A binder at this site on the transcriptional repressor NrdR from Chromobacterium violaceum has to satisfy two kinds of surface at once. Helices present nonpolar side chains, while the neighbouring strands and loops present backbone groups and charges. Covering the former releases water favorably, but covering the latter is costly unless the binder supplies new polar partners.

Target sequence: MKCAFCGNPDTQVIDSRVSEDGSSIRRRRRCPACDKRFTTFETADVRMPQVVKTAGHRSEFDIEKVRTSFLRALHKRPVSTTLVDEAIDRICHKLLQLGEREVSSRQIGEMVMNELARLDKVAYVRFASVYRSFQDISEFTDAIKEIQKSSH

Starting binder, a nanobody (VHH): QVQLQESGGGLVQPGGSLRLSCAASGFTFSRYDMSWVRQAPGEGREWVSDIDALFEQTFYADSVKGRFTIARDNVKNTLYLLMDSLKSDDTAVYYCARQVWSEKRGEAVHEVHWGQGTQVTVSS

Backbone model:
Amino acid sequence: MKCAFCGNPDTQVIDSRVSEDGSSIRRRRRCPACDKRFTTFETADVRMPQVVKTAGHRSEFDIEKVRTSFLRALHKRPVSTTLVDEAIDRICHKLLQLGEREVSSRQIGEMVMNELARLDKVAYVRFASVYRSFQDISEFTDAIKEIQKSSH
Amino acid sequence: QVQLQESGGGLVQPGGSLRLSCAASGFTFSRYDMSWVRQAPGEGREWVSDIDALFEQTFYADSVKGRFTIARDNVKNTLYLLMDSLKSDDTAVYYCARQVWSEKRGEAVHEVHWGQGTQVTVSS
Repeated sequence: MKCAFCGNPDTQVIDSRVSEDGSSIRRRRRCPACDKRFTTFETADVRMPQVVKTAGHRSEFDIEKVRTSFLRALHKRPVSTTLVDEAIDRICHKLLQLGEREVSSRQIGEMVMNELARLDKVAYVRFASVYRSFQDISEFTDAIKEIQKSSH
Repeated sequence: QVQLQESGGGLVQPGGSLRLSCAASGFTFSRYDMSWVRQAPGEGREWVSDIDALFEQTFYADSVKGRFTIARDNVKNTLYLLMDSLKSDDTAVYYCARQVWSEKRGEAVHEVHWGQGTQVTVSS
């Protein structure tokens, strides 16, 4: 890494510490050319997938819209906000583990359904009443695109 | 059933604003994705914006991004389009639409229910 003071390209790491939550690395560096020291931080560069509709329309992933959907399903249900936060963190983790640039609302909806099934059966049924309107959307999406191509 | 009634169109100067409304009845509004589509004179229909039912995620055509805002009120069963910074190219009939994809006998079926449309005219 380049020295912040003299521009020497080859600085040396003299100390590394992982943050308490494990998500970042603090490094202390020394420049052998000017003998100055400085600190750098390393974090993961992760990006959430885009949300894609059947027609190919795209939008940025918005975790607060997912949270709002949870809170609506859980309205007046005995489920803590801590449990909701943990469920949302698991969904975000799963989305990142897929490694895909794109995700459908149906795929996100499946993840929400799985979490609600563990949290509260009434909330699960409330959410499922909307979710079922998108039954088998991935297969349906492929069929629609093929039909649209043939019509043109 | 399904009834969609648009309102709020009119004549406006360039740079002006309008708010379109679409009153929905004959179906459970909160369960359906909704769209705005427009048609300029002598043109085909052009998609403007979507809002989904599941997460209320919003989607915009590049031509209207940053100027138009789609919203829904599931209590009043009403879809909205707030149009700002209007241009002459925005002159069109604006339609509220409910788009449904389903499967029948293993085949994909696409149904679109249209409103009557509301005229928006942007003139200098």

Residues are numbered sequentially along each chain, not by an antibody scheme. All structures and binding effects described here are computed, and none is measured. Each mutant is made from the parent sequence, meaning the best design so far.

The first change is W101E in CDR3, where the tryptophan rests against target T54. Predicted affinity increases relative to the parent sequence, and the change is kept. Glutamate only grazes T54, while binder Q57 gains contact with target V51. The large ring seems dispensable, though these contacts do not fully explain the gain.

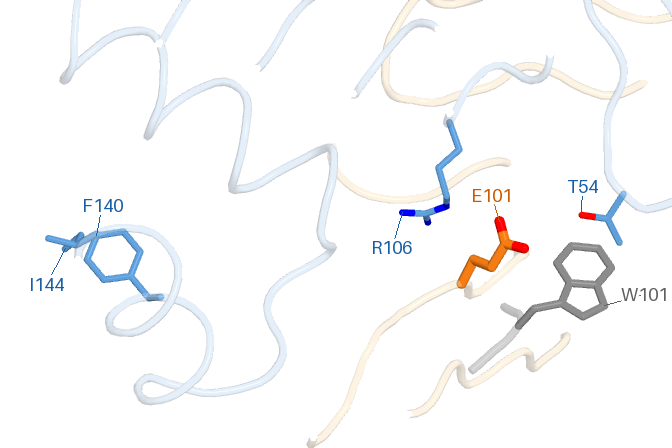
W101E with target T54, R106, F140 and I144, showing the old side chain in gray, the new one in orange and the target in blue. Throughout, dashed lines are the polar contacts of just the one model drawn; the text follows the consensus of the predictions, so the two can differ.

F55M replaces a CDR2 ring that lies among target K65, V66, S69, I108, G109, V112 and F127, all in helices. This mutant is predicted to bind more weakly than the parent sequence. Methionine retains only V66 and I108, and binder Y32 loses a hydrogen bond to target Q135. The slimmer chain probably fills this pocket less well here.

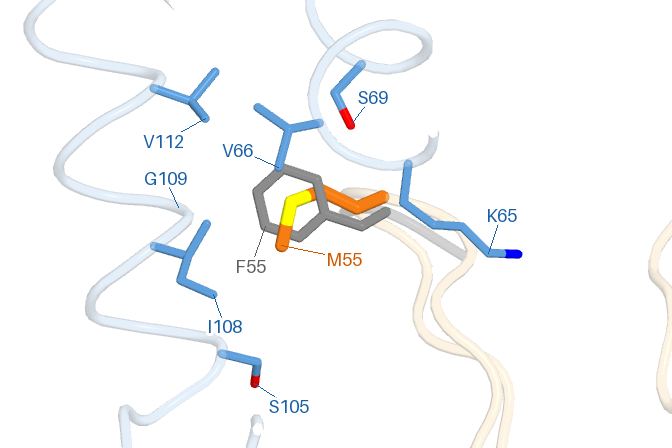
F55M among target V66, S69, I108 and V112.

F55A cuts the same ring, with its helical contacts, down to a methyl group. Predicted binding trails that of the parent sequence by a wide margin. No reliable bound arrangement emerges, plausibly because alanine leaves the pocket largely empty.

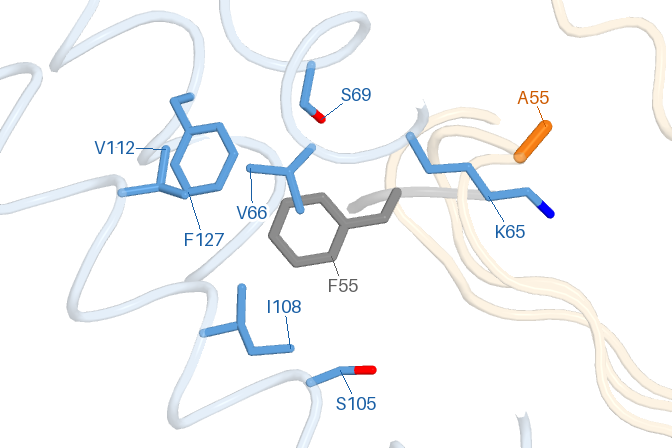
F55A laid onto the earlier design's pose, with target V66, I108, V112 and F127.

L54F alters the adjacent leucine, which touches target F127, V130 and Y131 and hydrogen-bonds through its backbone to target S69. Computed affinity falls sharply from that of the parent sequence. The mutant cannot be placed with confidence, and the rigid ring may not fit where a branched chain does.

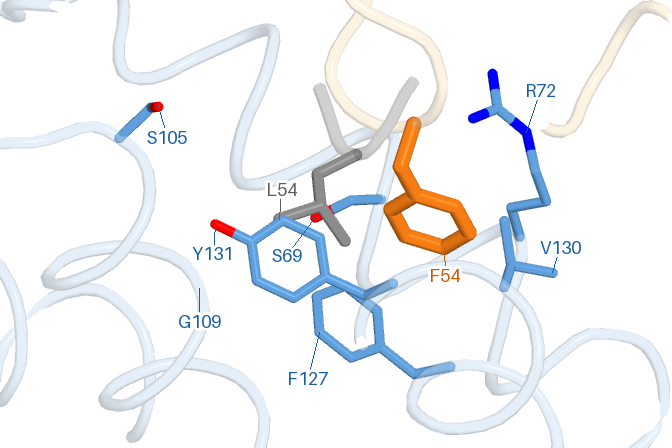
L54F near target S69, F127, V130 and Y131.

Q57W replaces a CDR2 glutamine that touches target V51, S59 and K65 and hydrogen-bonds to S59 and the E60 backbone. The mutant is predicted to bind more strongly and becomes the parent sequence. Tryptophan spans target V51, F61, D62, K65, V66, S105 and I108 and hydrogen-bonds to S105, while binder F59 picks up target V52. The added buried surface likely outweighs the glutamine's lost hydrogen bonds.

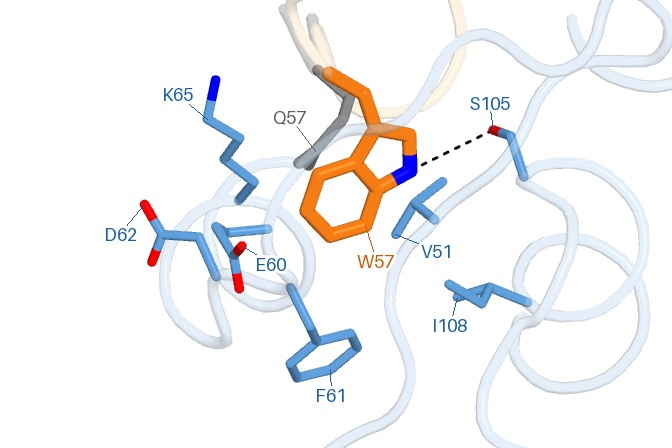
Q57W with target V51, F61, K65, S105 and I108.

R31I changes a CDR1 arginine lying against target S129. Modelled binding resembles that of the parent sequence, which keeps its arginine. Isoleucine meets target V130, S133 and F134, and binder E101 touches and hydrogen-bonds to target T54, but binder F59 loses target V52. These shifts may simply cancel.

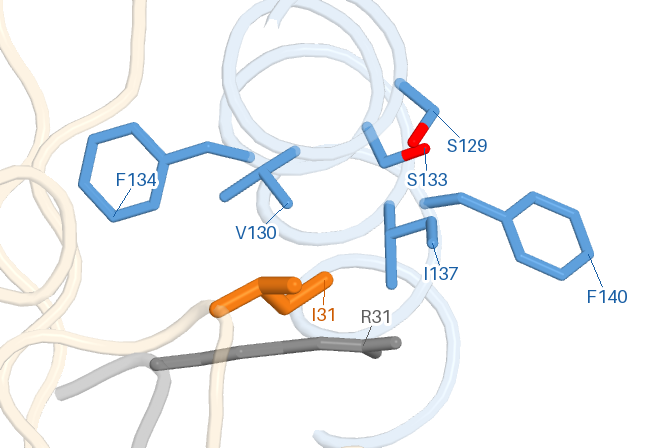
R31I beside target S129, V130, S133 and F134.

D33E+D50L+D52N changes aspartates in CDR1 and CDR2. Binder D33 and D50 form salt bridges with target K53, D50 also hydrogen-bonds to target H57, and D52 hydrogen-bonds to target S105. Predicted affinity drops far below that of the parent sequence, with no dependable bound structure. Disrupted charge pairing around K53 is a plausible cause, but the changes cannot be separated here.

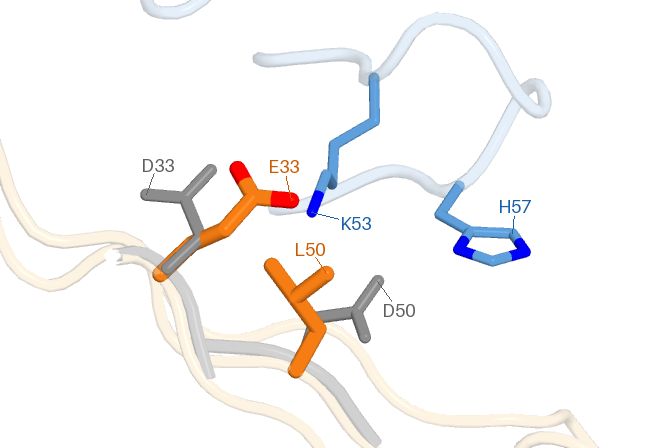
D50L and D33E laid onto the earlier design's pose, with target K53 and H57.

In F55M+F59W+V112Y, the old F55 occupies the helical pocket, and F59 in CDR2 lies across target strand residues V51, V52, K53, H57, R58 and S59. The binder's own V112, in CDR3, has no lasting target contact. This mutant is predicted to bind more strongly than the parent sequence, and all three changes are carried forward.

Binder W59 hydrogen-bonds to the backbone of target V51 and H57 and reaches S105, while M55 touches target V66, S69, I108, V112 and F127. Binder Q99 gains a hydrogen bond to target K53, although D52 and W57 lose theirs to target S105, as does the L54 backbone to target S69. Tryptophan's broad ring and NH group may suit the strands, but no single change can be credited. F55M was unfavorable alone in an earlier background, so its partners may either offset it or alter its fit.

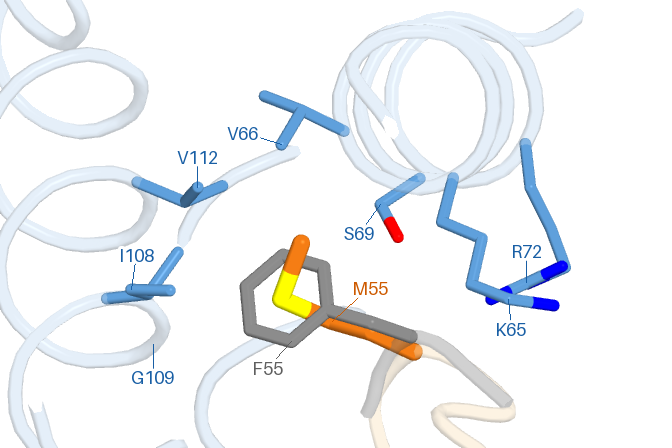
F55M with target V66, S69, I108 and V112.

D52E+L54F+T58E falls entirely within CDR2. D52 skims target S105, L54 touches target F127, V130 and Y131, and the backbones of L54 and T58 hydrogen-bond to target R72 and S59, respectively. Predicted binding trails that of the parent sequence. This is despite a hydrogen bond from E52 to target S105 and salt bridges from binder E58 and E101 to target K65 and R106. F54 loses target Y131, and the new charge pairs, which must compete with water, may not repay a poorer fit.

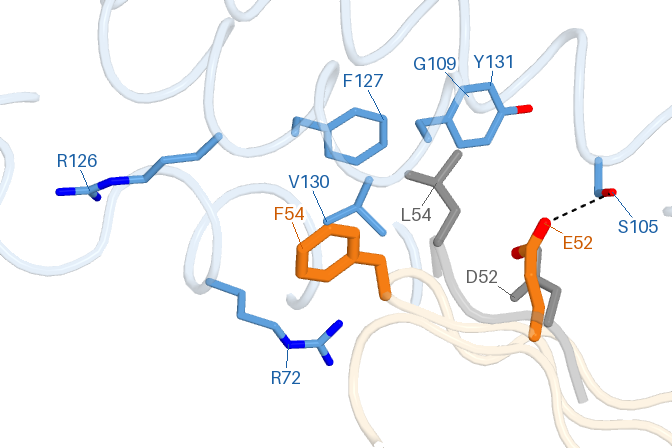
L54F and D52E with target R72, S105, F127, V130 and Y131.

L54F now appears alone in this background, again replacing the leucine against target F127, V130 and Y131. Computed affinity decreases relative to the parent sequence. The ring trades V130 for target G109 and M113. Some contacts form elsewhere, but binder M55 loses target F127 and binder D50 loses its salt bridge to target K53, suggesting that the extra bulk unsettles the loop.

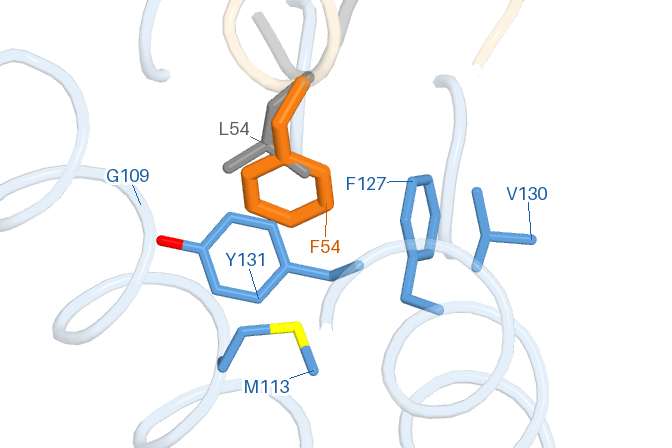
L54F among target G109, M113, F127, V130 and Y131.

D50S+L54F+W59F changes an aspartate paired with target K53, the leucine against target F127, V130 and Y131, and the tryptophan bonded to the target's strand backbone. The mutant is expected to bind far more weakly than the parent sequence. S50 has no stable contact, F54 loses Y131, and F59 covers the strands without hydrogen bonds. Binder Q99 also releases K53, and M55 releases F127. A new salt bridge from binder E101 to target R106 apparently cannot offset these losses.

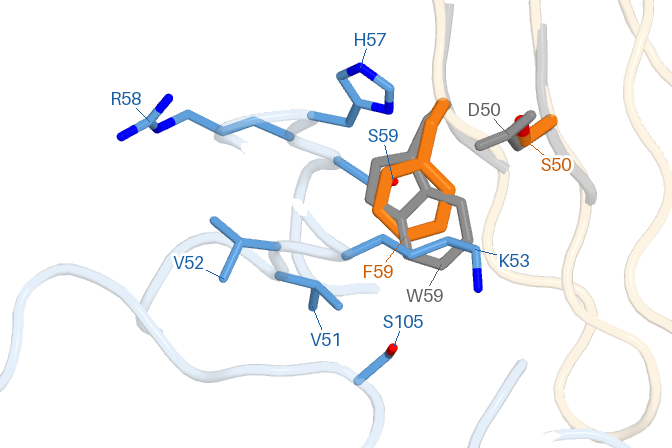
W59F and D50S with target V51, K53, H57 and S59.

M55F+W57F+W59F puts phenylalanine in place of the methionine in the helical pocket, the tryptophan reaching from target V51 to I108, and the tryptophan on the strands. Predicted binding resembles that of the parent sequence, which is retained. F55 adds target S105 and G109, F57 loses target V66 and S105, and F59 lacks the backbone hydrogen bonds. Binder D50, D52 and L54 regain hydrogen bonds to target H57, S105 and S69, respectively. Together with a fuller pocket, these may compensate for the smaller rings.

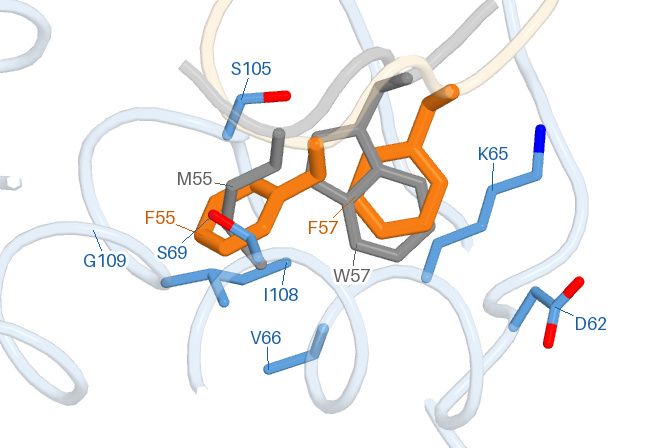
W57F and M55F with target K65, V66, S105, I108 and G109.

A53D changes a CDR2 alanine that just brushes target V130. Modelled affinity decreases from that of the parent sequence. Aspartate makes the same marginal contact, so the contacts offer no explanation, though an unpaired charge beside a nonpolar surface could be costly.

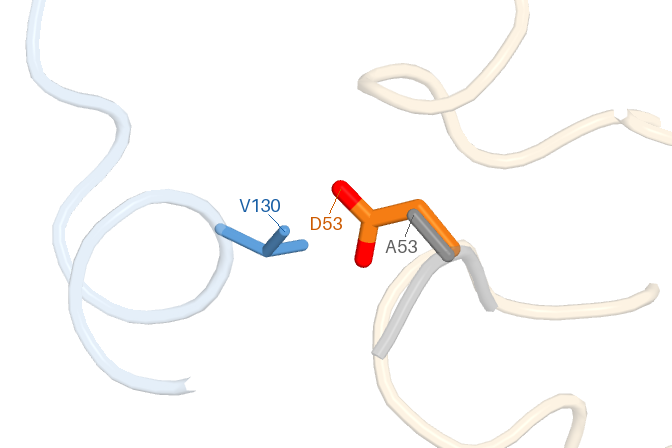
A53D beside target V130.

L54F+M55F+W57F replaces the leucine against target F127, V130 and Y131, along with the methionine and tryptophan that share target V66 and I108. This mutant is predicted to bind much more weakly than the parent sequence. F54 loses the backbone hydrogen bond to target R72, F55 misses F127, and F57 keeps only target V51, K65 and I108. Binder D50 loses its salt bridge, and W59 its contact with target S105. Since F55 and F57 are tolerated in a mutant that retains L54, crowding by F54 is a reasonable suspect.

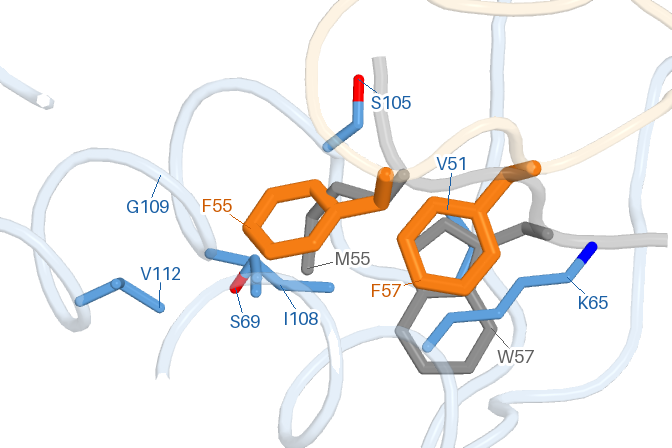
M55F and W57F with target V51, K65, S69, I108 and V112.

D33S replaces the CDR1 aspartate that pairs with target K53. Computed binding trails that of the parent sequence. Serine makes no persistent contact, and binder M55 slips off target F127. The missing salt bridge is the likeliest cause.

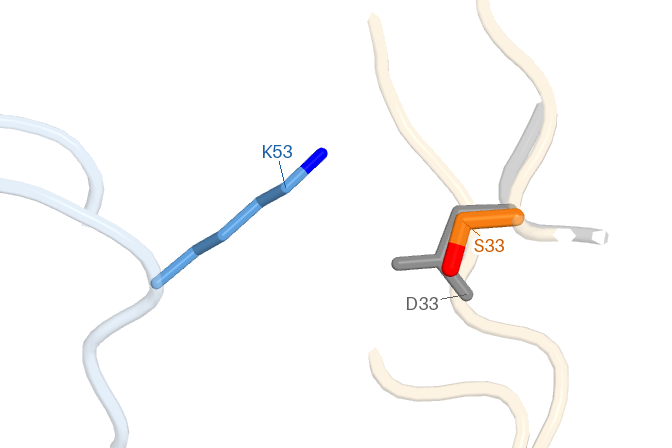
D33S with target K53.

D33E lengthens that same partner of target K53 by one methylene group. Predicted affinity decreases steeply relative to the parent sequence. Glutamate still forms the salt bridge and also lies against K53, so the contacts do not account for the drop. The longer chain may be strained in a space suited to aspartate.

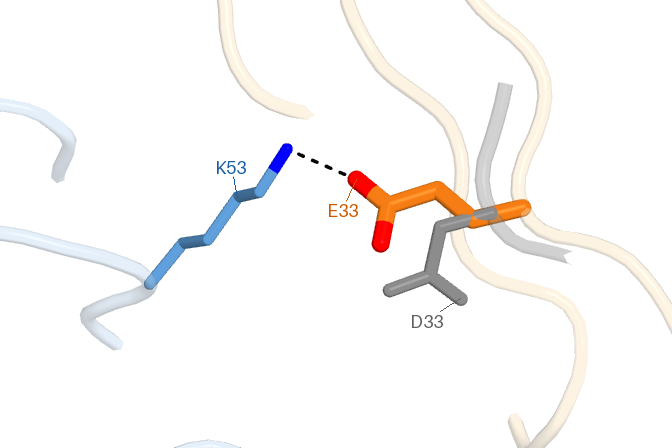
D33E with target K53.

R31E+A53I+W57K changes an arginine loosely touching target S129, S133 and F134, the alanine near target V130, and the tryptophan spanning target V51, F61, V66 and I108. The mutant is predicted to bind far more weakly than the parent sequence, and no trustworthy complex emerges. Putting lysine on a largely nonpolar patch beside target K65 could be responsible, though either other change may contribute.

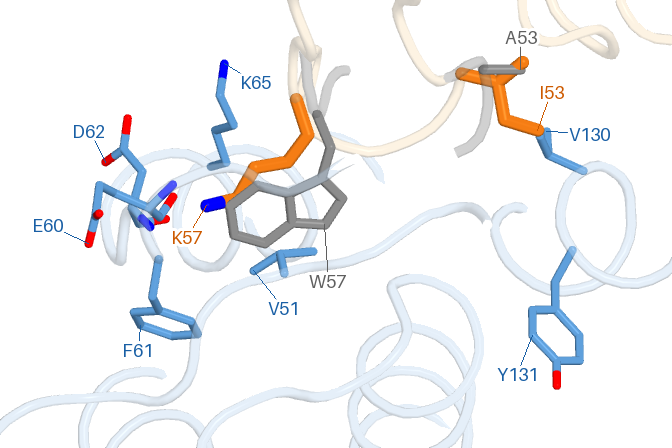
W57K and A53I laid onto the earlier design's pose, with target V51, F61, K65 and V130.

M55N places an amide where methionine meets target V66, S69, I108, V112 and F127. Predicted binding falls far short of that of the parent sequence. Asparagine offers only a hydrogen bond to S69, and binder D50 loses its salt bridge to target K53. A polar contact seems a poor substitute for filling this pocket.

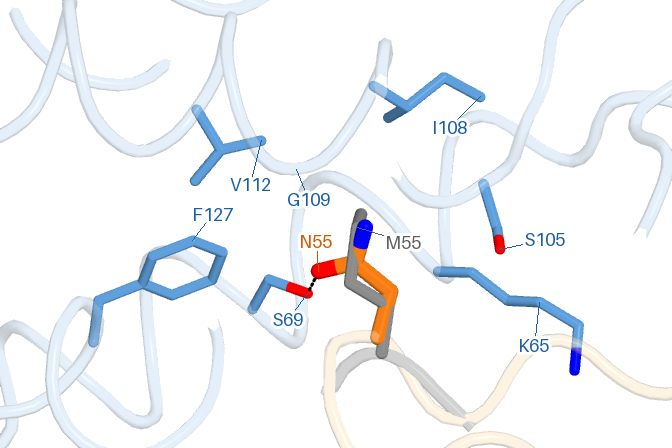
M55N among target S69, I108, V112 and F127.

The best design overall carries F55M+Q57W+F59W+W101E+V112Y. It is predicted to bind far more strongly than the starting nanobody, with moderate confidence in the modelled interface.

Final sequence: QVQLQESGGGLVQPGGSLRLSCAASGFTFSRYDMSWVRQAPGEGREWVSDIDALMEWTWYADSVKGRFTIARDNVKNTLYLLMDSLKSDDTAVYYCARQVESEKRGEAVHEYHWGQGTQVTVSS

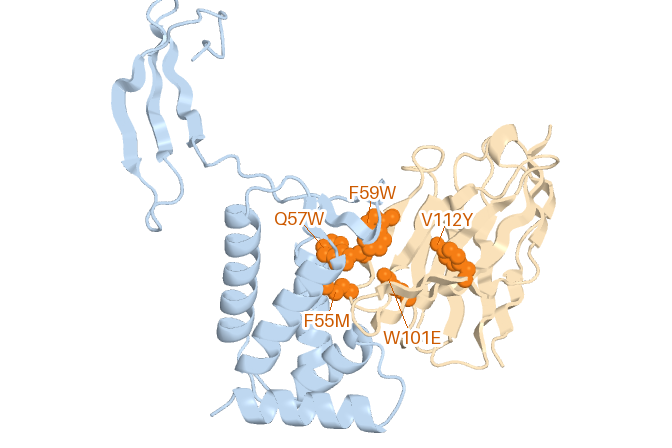
The whole final complex, with the target in pale blue, the binder in pale orange and side chains that differ from the start as orange spheres.

The predictions favor a binder whose CDR2 carries most of the interface through closely fitted hydrophobic side chains. Position 54 prefers leucine against target F127, V130 and Y131. Position 55 needs a sizeable nonpolar group in the helical pocket, phenylalanine or methionine depending on the surrounding sequence. Positions 57 and 59 favor aromatic rings, the first bridging strand and helices and the second covering the strands. Tryptophan serves at both, although phenylalanine at 55, 57 and 59 together does about as well.

Beside this core, the predictions favor aspartates at binder positions 33 and 50 to pair with target K53, and glutamate over tryptophan at the peripheral position 101. They argue against phenylalanine at 54, a small or polar residue at 55, aspartate at 53, and removing or even lengthening the acid at 33. New salt bridges elsewhere do not rescue predicted binding in the mutants that also disturb the core.